# Substitutions in a nanobody designed against a HIT domain protein

The starting design was a 116-residue nanobody, set against a HIT domain-containing protein from a bacterium of the candidate phyla. Every structure and effect on binding here is a computed prediction, and none was measured.

Target sequence: MSAIEECPFCHADERKIKENDLAFVILSNPRKMKGHFLVVPKRHVEKPWELIDREVKAIFSLVFFVQKKVSEKLSVGCDVRQNYRPFLKQGRVKVDHVHYHIMPRDFEDELYTKIEYKEAEMFAELTPEERGEMEKVLS

Starting nanobody, numbered sequentially rather than by an antibody scheme: EVQLVESGGGQVETGGSLRLSCQASGSISSIITTAWFRQRPGKEREFVATINFIFDRITYGSSVKGRFTISRDNAKSTVYLQMNSLKPEDTAVYYCYAKYNGKSSWGQGTQVTVSS

Structure prediction before any mutation:
Amino acid sequence: MSAIEECPFCHADERKIKENDLAFVILSNPRKMKGHFLVVPKRHVEKPWELIDREVKAIFSLVFFVQKKVSEKLSVGCDVRQNYRPFLKQGRVKVDHVHYHIMPRDFEDELYTKIEYKEAEMFAELTPEERGEMEKVLS
Amino acid sequence: EVQLVESGGGQVETGGSLRLSCQASGSISSIITTAWFRQRPGKEREFVATINFIFDRITYGSSVKGRFTISRDNAKSTVYLQMNSLKPEDTAVYYCYAKYNGKSSWGQGTQVTVSS
Repeated sequence: MSAIEECPFCHADERKIKENDLAFVILSNPRKMKGHFLVVPKRHVEKPWELIDREVKAIFSLVFFVQKKVSEKLSVGCDVRQNYRPFLKQGRVKVDHVHYHIMPRDFEDELYTKIEYKEAEMFAELTPEERGEMEKVLS
Repeated sequence: EVQLVESGGGQVETGGSLRLSCQASGSISSIITTAWFRQRPGKEREFVATINFIFDRITYGSSVKGRFTISRDNAKSTVYLQMNSLKPEDTAVYYCYAKYNGKSSWGQGTQVTVSS
């Protein structure tokens, strides 16, 4: 089986809730929380920087539409996240096909209390030397 | 538009109890979430408790979990905060918050003072 033939997002026709010319919306399954949507390009792309301009427009038209609906109808806030983690093997909870997670967020919700509650401990002050080094990376 | 009015604040001794009320009026059918926040003297406003009405989910801030209970009375369009085992560090102005239709409203606040 080719990567496309085994990709669950290349075979998602029955799952599509909303779509435009180049992208579609599904519910995540398995889901991380109630109201966990995905926005997915129709073309099989695994590196987000390989999306073409029309695809980026099509994707973010749906991302912002869903994020607005979630923020109005489901929860106080709403996160959008795209993960590029080539070090993880594809399986039920990691799909290589590019997708954008739309996740409803509330005050100290379950995602925060189970996972993110120590995130503040990860922050450190940025030094001038570190800033200079990182600026060279984008040159 | 949603208006929120808090009541039930006052003075109480350490170990005592109070119940705060937040009555909502206006476009109340559009409310998806209500919450309580507090601002302790010299501190920033901090989260206390919330109900999401869409998911039927209640969560509490770590400093109040097990001592405070959030609840609602749909007939009165009112959300309550039952505060038990009160401590001097619970002294604060308590604010009600509602999220509705992409907008947010805050109440005026009610003072809670816990004496030693």

The nanobody sat across two stretches of the target, S71 to V76 and P104 to E108. Its A35, F37, F47, T50 and Y97 gathered around target F107. Binder I32, I54 and F55 lay against target L74, while T33 and K99 met target V76. In CDR2, N52 and R57 made polar contacts with target D106.

Each trial modified the best design so far, called the parent sequence, and was compared with it.

Trial 1. For the F55->G/Y97->L variant, predicted affinity fell sharply. In the parent sequence, F55 of CDR2 rested on target K34, L74 and P104, and Y97 of CDR3 on target F107. The variant could not be placed reliably, perhaps because it had lost both aromatic rings.

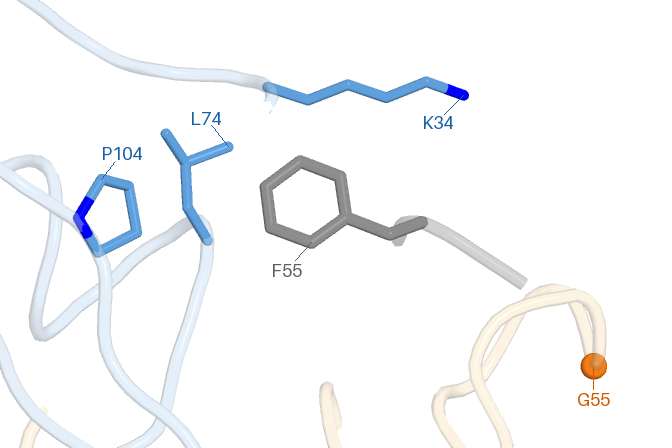
F55->G laid onto the earlier design's pose near target K34, L74 and P104, with the old side chain gray, the new one orange and target residues blue. In every panel, a dashed line is a polar contact in that particular model; only those that persist from model to model count as bonds in the text.

Trial 2. For predicted binding, N52->Y/I54->W was strongly detrimental. Binder N52 had hydrogen-bonded to target D106 and the L74 backbone, while I54 leaned on L74. No dependable complex emerged. Two large rings may have been too much for this part of CDR2.

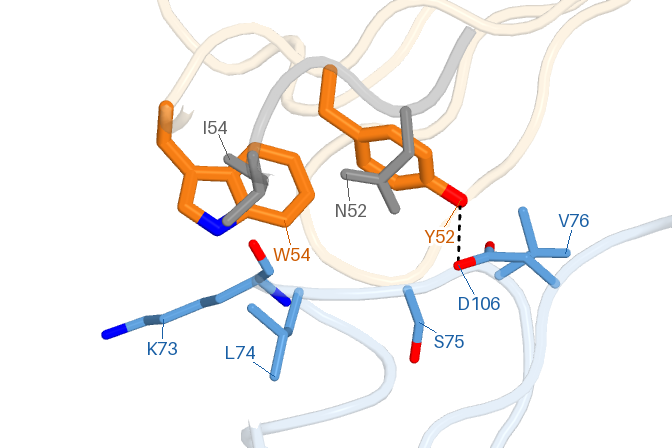
N52->Y/I54->W near target L74 and D106.

Trial 3. When introduced into the nanobody, F55->Y/T59->R impaired modelled binding. Binder Y55 still met target K34 and L74 and gained a hydrogen bond to the K34 backbone, but lost P104. Binder R59 lay against target E108 and bonded to its backbone, whereas T59 had bonded to that of F107. The new polar contacts apparently did not repay what was lost.

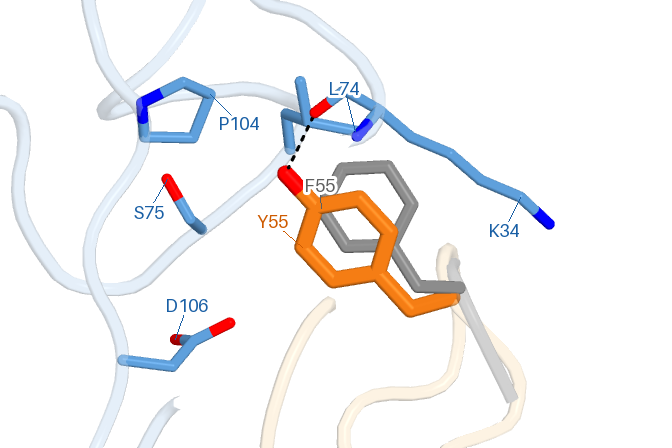
F55->Y beside target K34, L74 and P104.

Trial 4. With F55->S/N101->I, expected affinity dropped steeply, and the binding position became uncertain. Binder N101, in CDR3, had only grazed target E72. Serine is too small to span target K34, L74 and P104 as F55 had, a plausible cause, although I101 may have contributed.

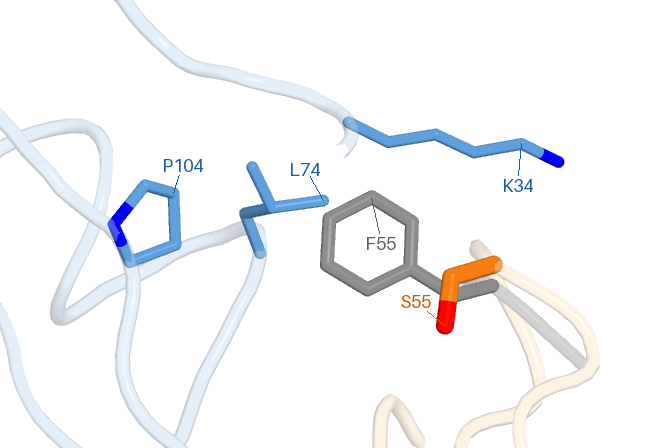
F55->S near target K34, L74 and P104.

Trial 5. The pair N52->R/Y97->L was very harmful to predicted binding and left no trustworthy pose. Arginine could in principle pair with target D106, but it is probably too long to reproduce asparagine's link between D106 and the L74 backbone. The binder also gave up its ring beside target F107.

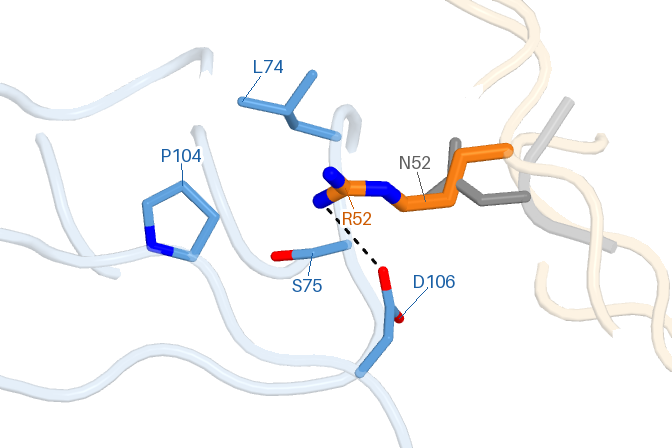
N52->R near target L74 and D106.

Trial 6. Introducing R57->M/N101->I greatly weakened modelled binding. Methionine cannot form the salt bridge that binder R57 had made with target D106, and isoleucine put a nonpolar group where N101 had brushed target E72. Without a reliable structure, the cause remained unclear.

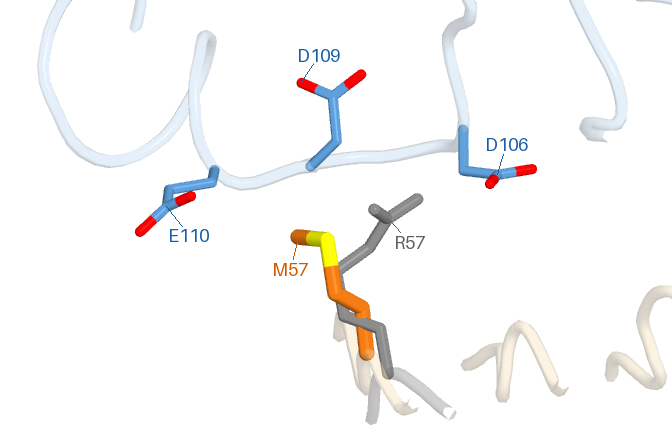
R57->M near target D106, D109 and E110.

Trial 7. For the N101->D/G102->R variant, predicted affinity fell. Both CDR3 positions had been at the fringe of the target helix. Now binder D101 formed a salt bridge with target K73, and R102 lay against E72. Elsewhere, however, binder T50 lost contact with target F107, which may have outweighed the better charge matching.

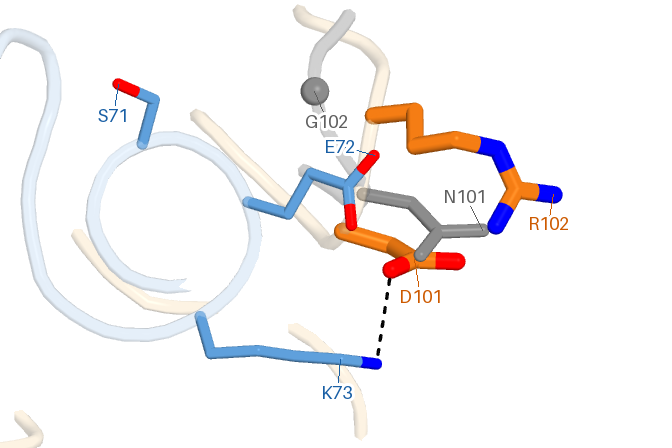
N101->D/G102->R beside target S71, E72 and K73.

Trial 8. For computed binding, I32->V/G102->D was beneficial, and the variant became the parent sequence. In CDR1, the smaller V32 kept isoleucine's contacts with target K73, L74 and S75. Binder D102 brought a negative charge close to target E72, normally unfavorable, and T59 lost its hydrogen bond to the target F107 backbone. These contacts did not explain the gain.

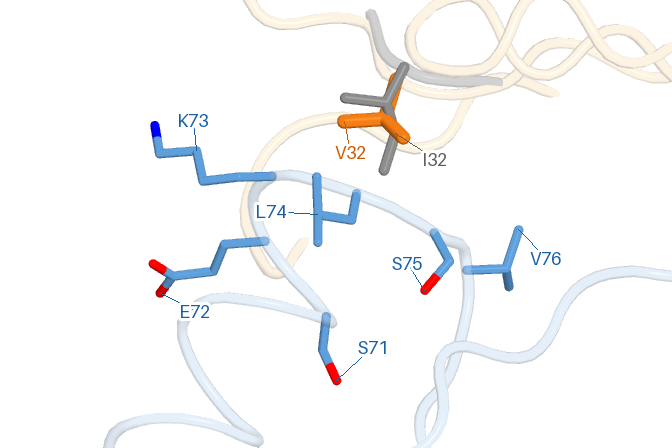
I32->V against target K73, L74 and S75.

Trial 9. Placed in the new parent sequence, N52->L/Y97->W severely impaired predicted binding, and no convincing complex formed. Leucine is close to asparagine in size, but its side chain cannot hydrogen-bond to target D106 or L74. Tryptophan kept position 97 aromatic, though it may have been too bulky beside target F107.

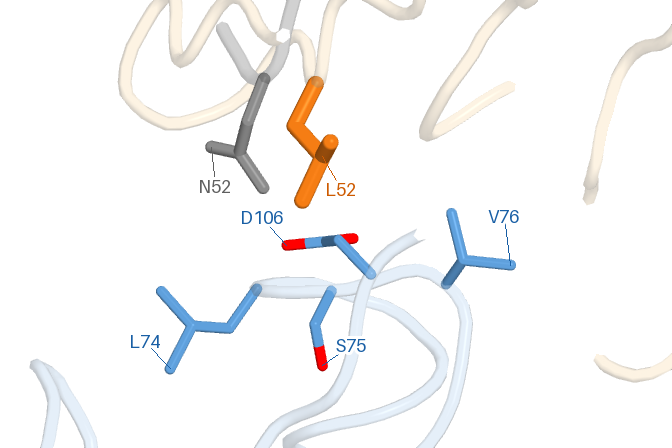
N52->L near target L74 and D106.

Trial 10. With N52->V/Y97->L, expected affinity fell a long way, and the pose was again unreliable. Valine lacks the amide that had linked the binder to target L74 and D106, and leucine lacks the ring that had met F107. Either loss could have been responsible.

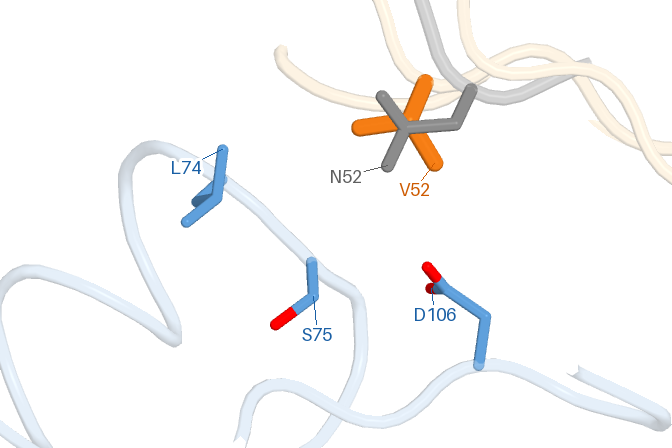
N52->V near target L74 and D106.

Trial 11. The T33->V/K99->H pair benefited predicted binding and was carried forward. Binder V33 met target V76 as threonine had, now with a wholly nonpolar side chain. H99 also lay against V76 and kept the parent lysine's hydrogen bonds to the target S71 and S75 backbones, though not to that of V76. Binder N101 and D102 gained backbone-to-backbone bonds with target E72 and S71 respectively. D102 also made a further bond to S71, and its charge conflict with E72 disappeared. Better seating of CDR3 may explain the gain, despite binder V32 losing target S75.

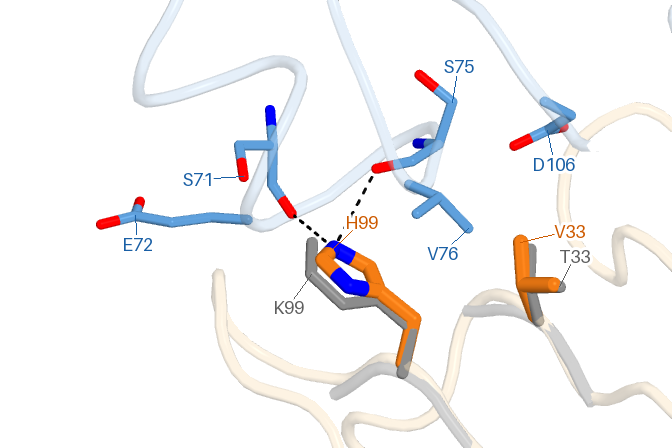
T33->V/K99->H beside target S71, S75 and V76.

Trial 12. Adding V32->D/T59->K badly damaged modelled binding and left the nanobody without a clear position. Binder V32 had rested on target K73 and L74, and T59 had regained its bond to the target F107 backbone. Burying a charge against L74 could be costly, and lysine may have fitted poorly despite the acidic target residues nearby.

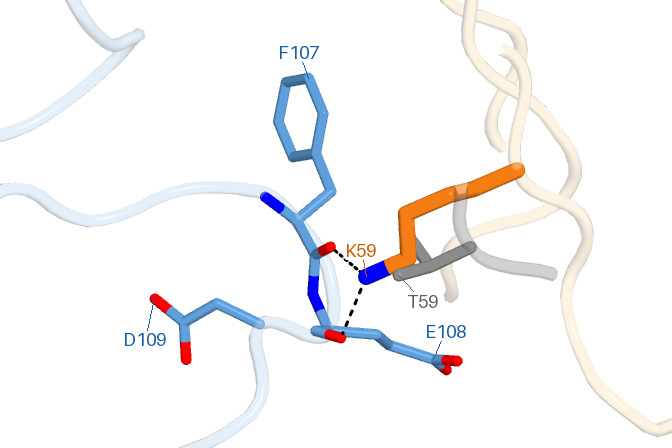
T59->K near target F107, E108 and D109.

Trial 13. For the I28->V/D102->G variant, predicted affinity stayed about level, and the parent sequence was retained. Position 28 in CDR1 had no lasting target contact with either side chain. Binder G102 only skimmed target S71 and E72, giving up aspartate's packing and hydrogen bonds, so those contacts seemed to add little.

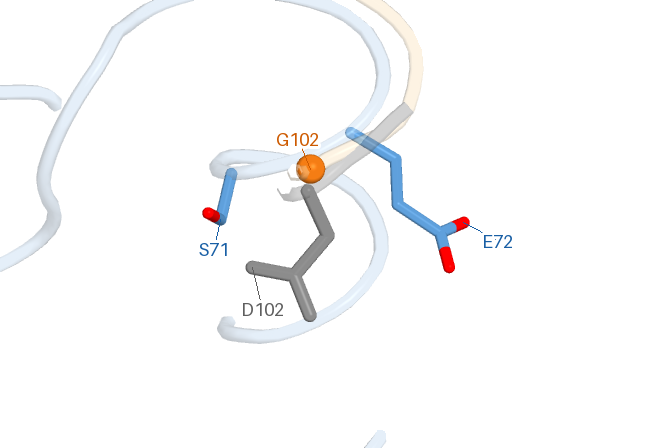
D102->G beside target S71 and E72.

Trial 14. For expected binding, A35->V/Y97->I was highly detrimental. Binder V35 still touched target F107, as alanine had, but I97 made no consistent contact with the target. The pocket around F107 may have suffered from losing the tyrosine wall, from crowding by valine, or both.

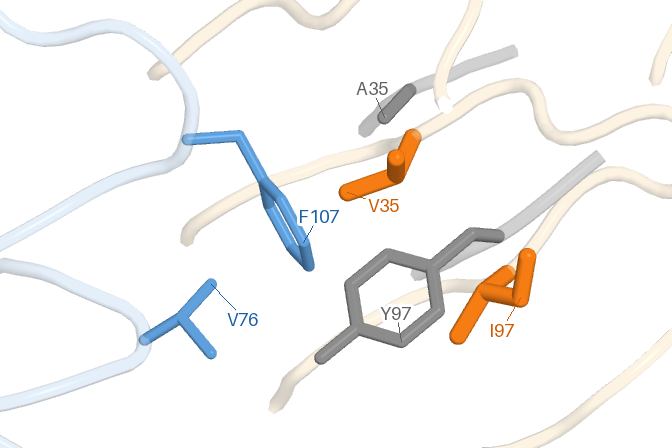
A35->V/Y97->I near target V76 and F107.

Trial 15. When introduced together, R57->T/T59->F improved predicted binding, giving a new parent sequence. Binder T57 hardly reached target D106, so the salt bridge was gone. F59 gave up threonine's bond to the target F107 backbone and spread across E108, D109 and E110, while binder F55 gained contact with target G35. A ring can pack on the nonpolar parts of acidic residues, and this broader coverage may have outweighed the lost polar bonds.

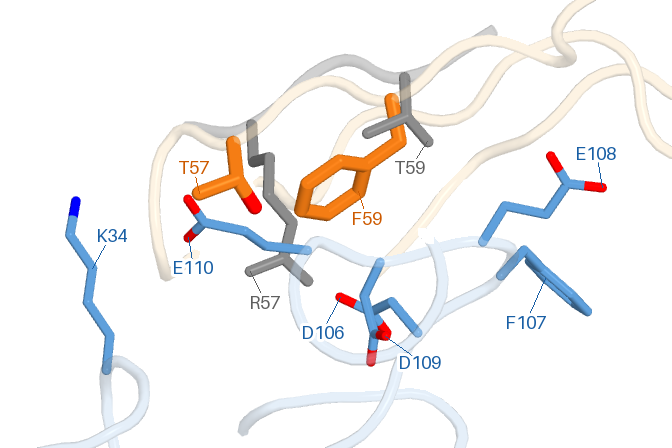
R57->T/T59->F beside target D106 to E110.

Trial 16. With F59->P/Y97->K, computed affinity plunged, and no credible pose remained. Proline could hardly cover target E108 to E110 as phenylalanine had, and might distort the binder's strand. Lysine placed a charge where tyrosine had met the nonpolar target F107.

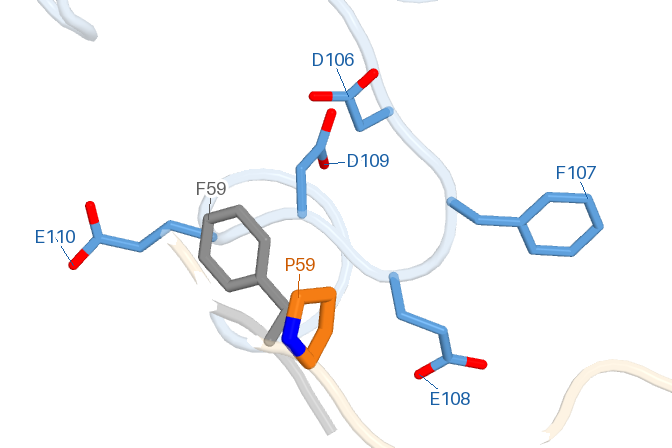
F59->P near target E108, D109 and E110.

Trial 17. The I54->L/Y97->Q pair was very unfavorable for predicted binding, and the complex could not be modelled with confidence. Leucine changed only the branching of the side chain against target L74, whereas glutamine replaced the ring against target F107 with a polar amide. The latter seemed the larger disturbance, but neither was tested alone.

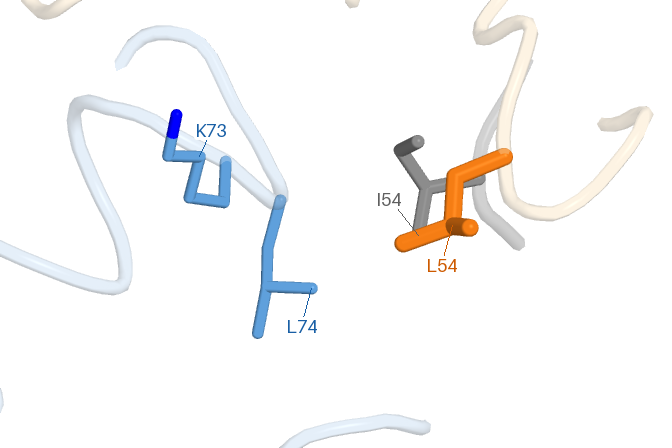
I54->L near target K73 and L74.

The best design came from trial 15 and carried I32->V/T33->V/R57->T/T59->F/K99->H/G102->D. Its predicted binding was far better than the starting design's, and its interface was modelled with confidence.

Final sequence: EVQLVESGGGQVETGGSLRLSCQASGSISSIVVTAWFRQRPGKEREFVATINFIFDTIFYGSSVKGRFTISRDNAKSTVYLQMNSLKPEDTAVYYCYAHYNDKSSWGQGTQVTVSS

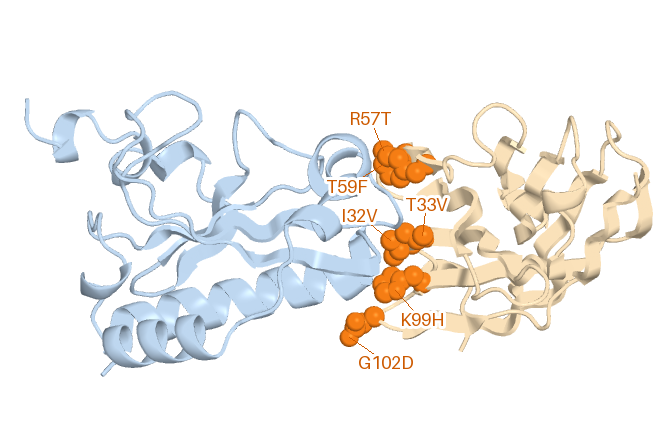
The final complex, with the target pale blue, the binder pale orange and side chains that differ from the start as orange spheres.

Because substitutions came in pairs, what this target wants from a binder can only be inferred. The predictions favored enclosing target F107 with aromatic residues at binder positions 37, 47 and 97 and small ones at 35 and 50. They favored nonpolar cover for target L74 from V32, I54 and F55, with N52 linking its backbone to target D106. The preferred design also had valine at 33 and histidine at 99 against target V76, the histidine bonding to nearby target backbone, and phenylalanine at 59 across target E108 to E110. The salt bridge from binder 57 was dispensable alongside that phenylalanine, and aspartate at 102 appeared optional.

The predictions argued against replacing binder N52, I54, F55 or Y97, since every variant that did so fared worse. They also gave no support to a charge at binder 32, isoleucine at 101, or proline or a long basic side chain at 59, however acidic the neighboring target surface.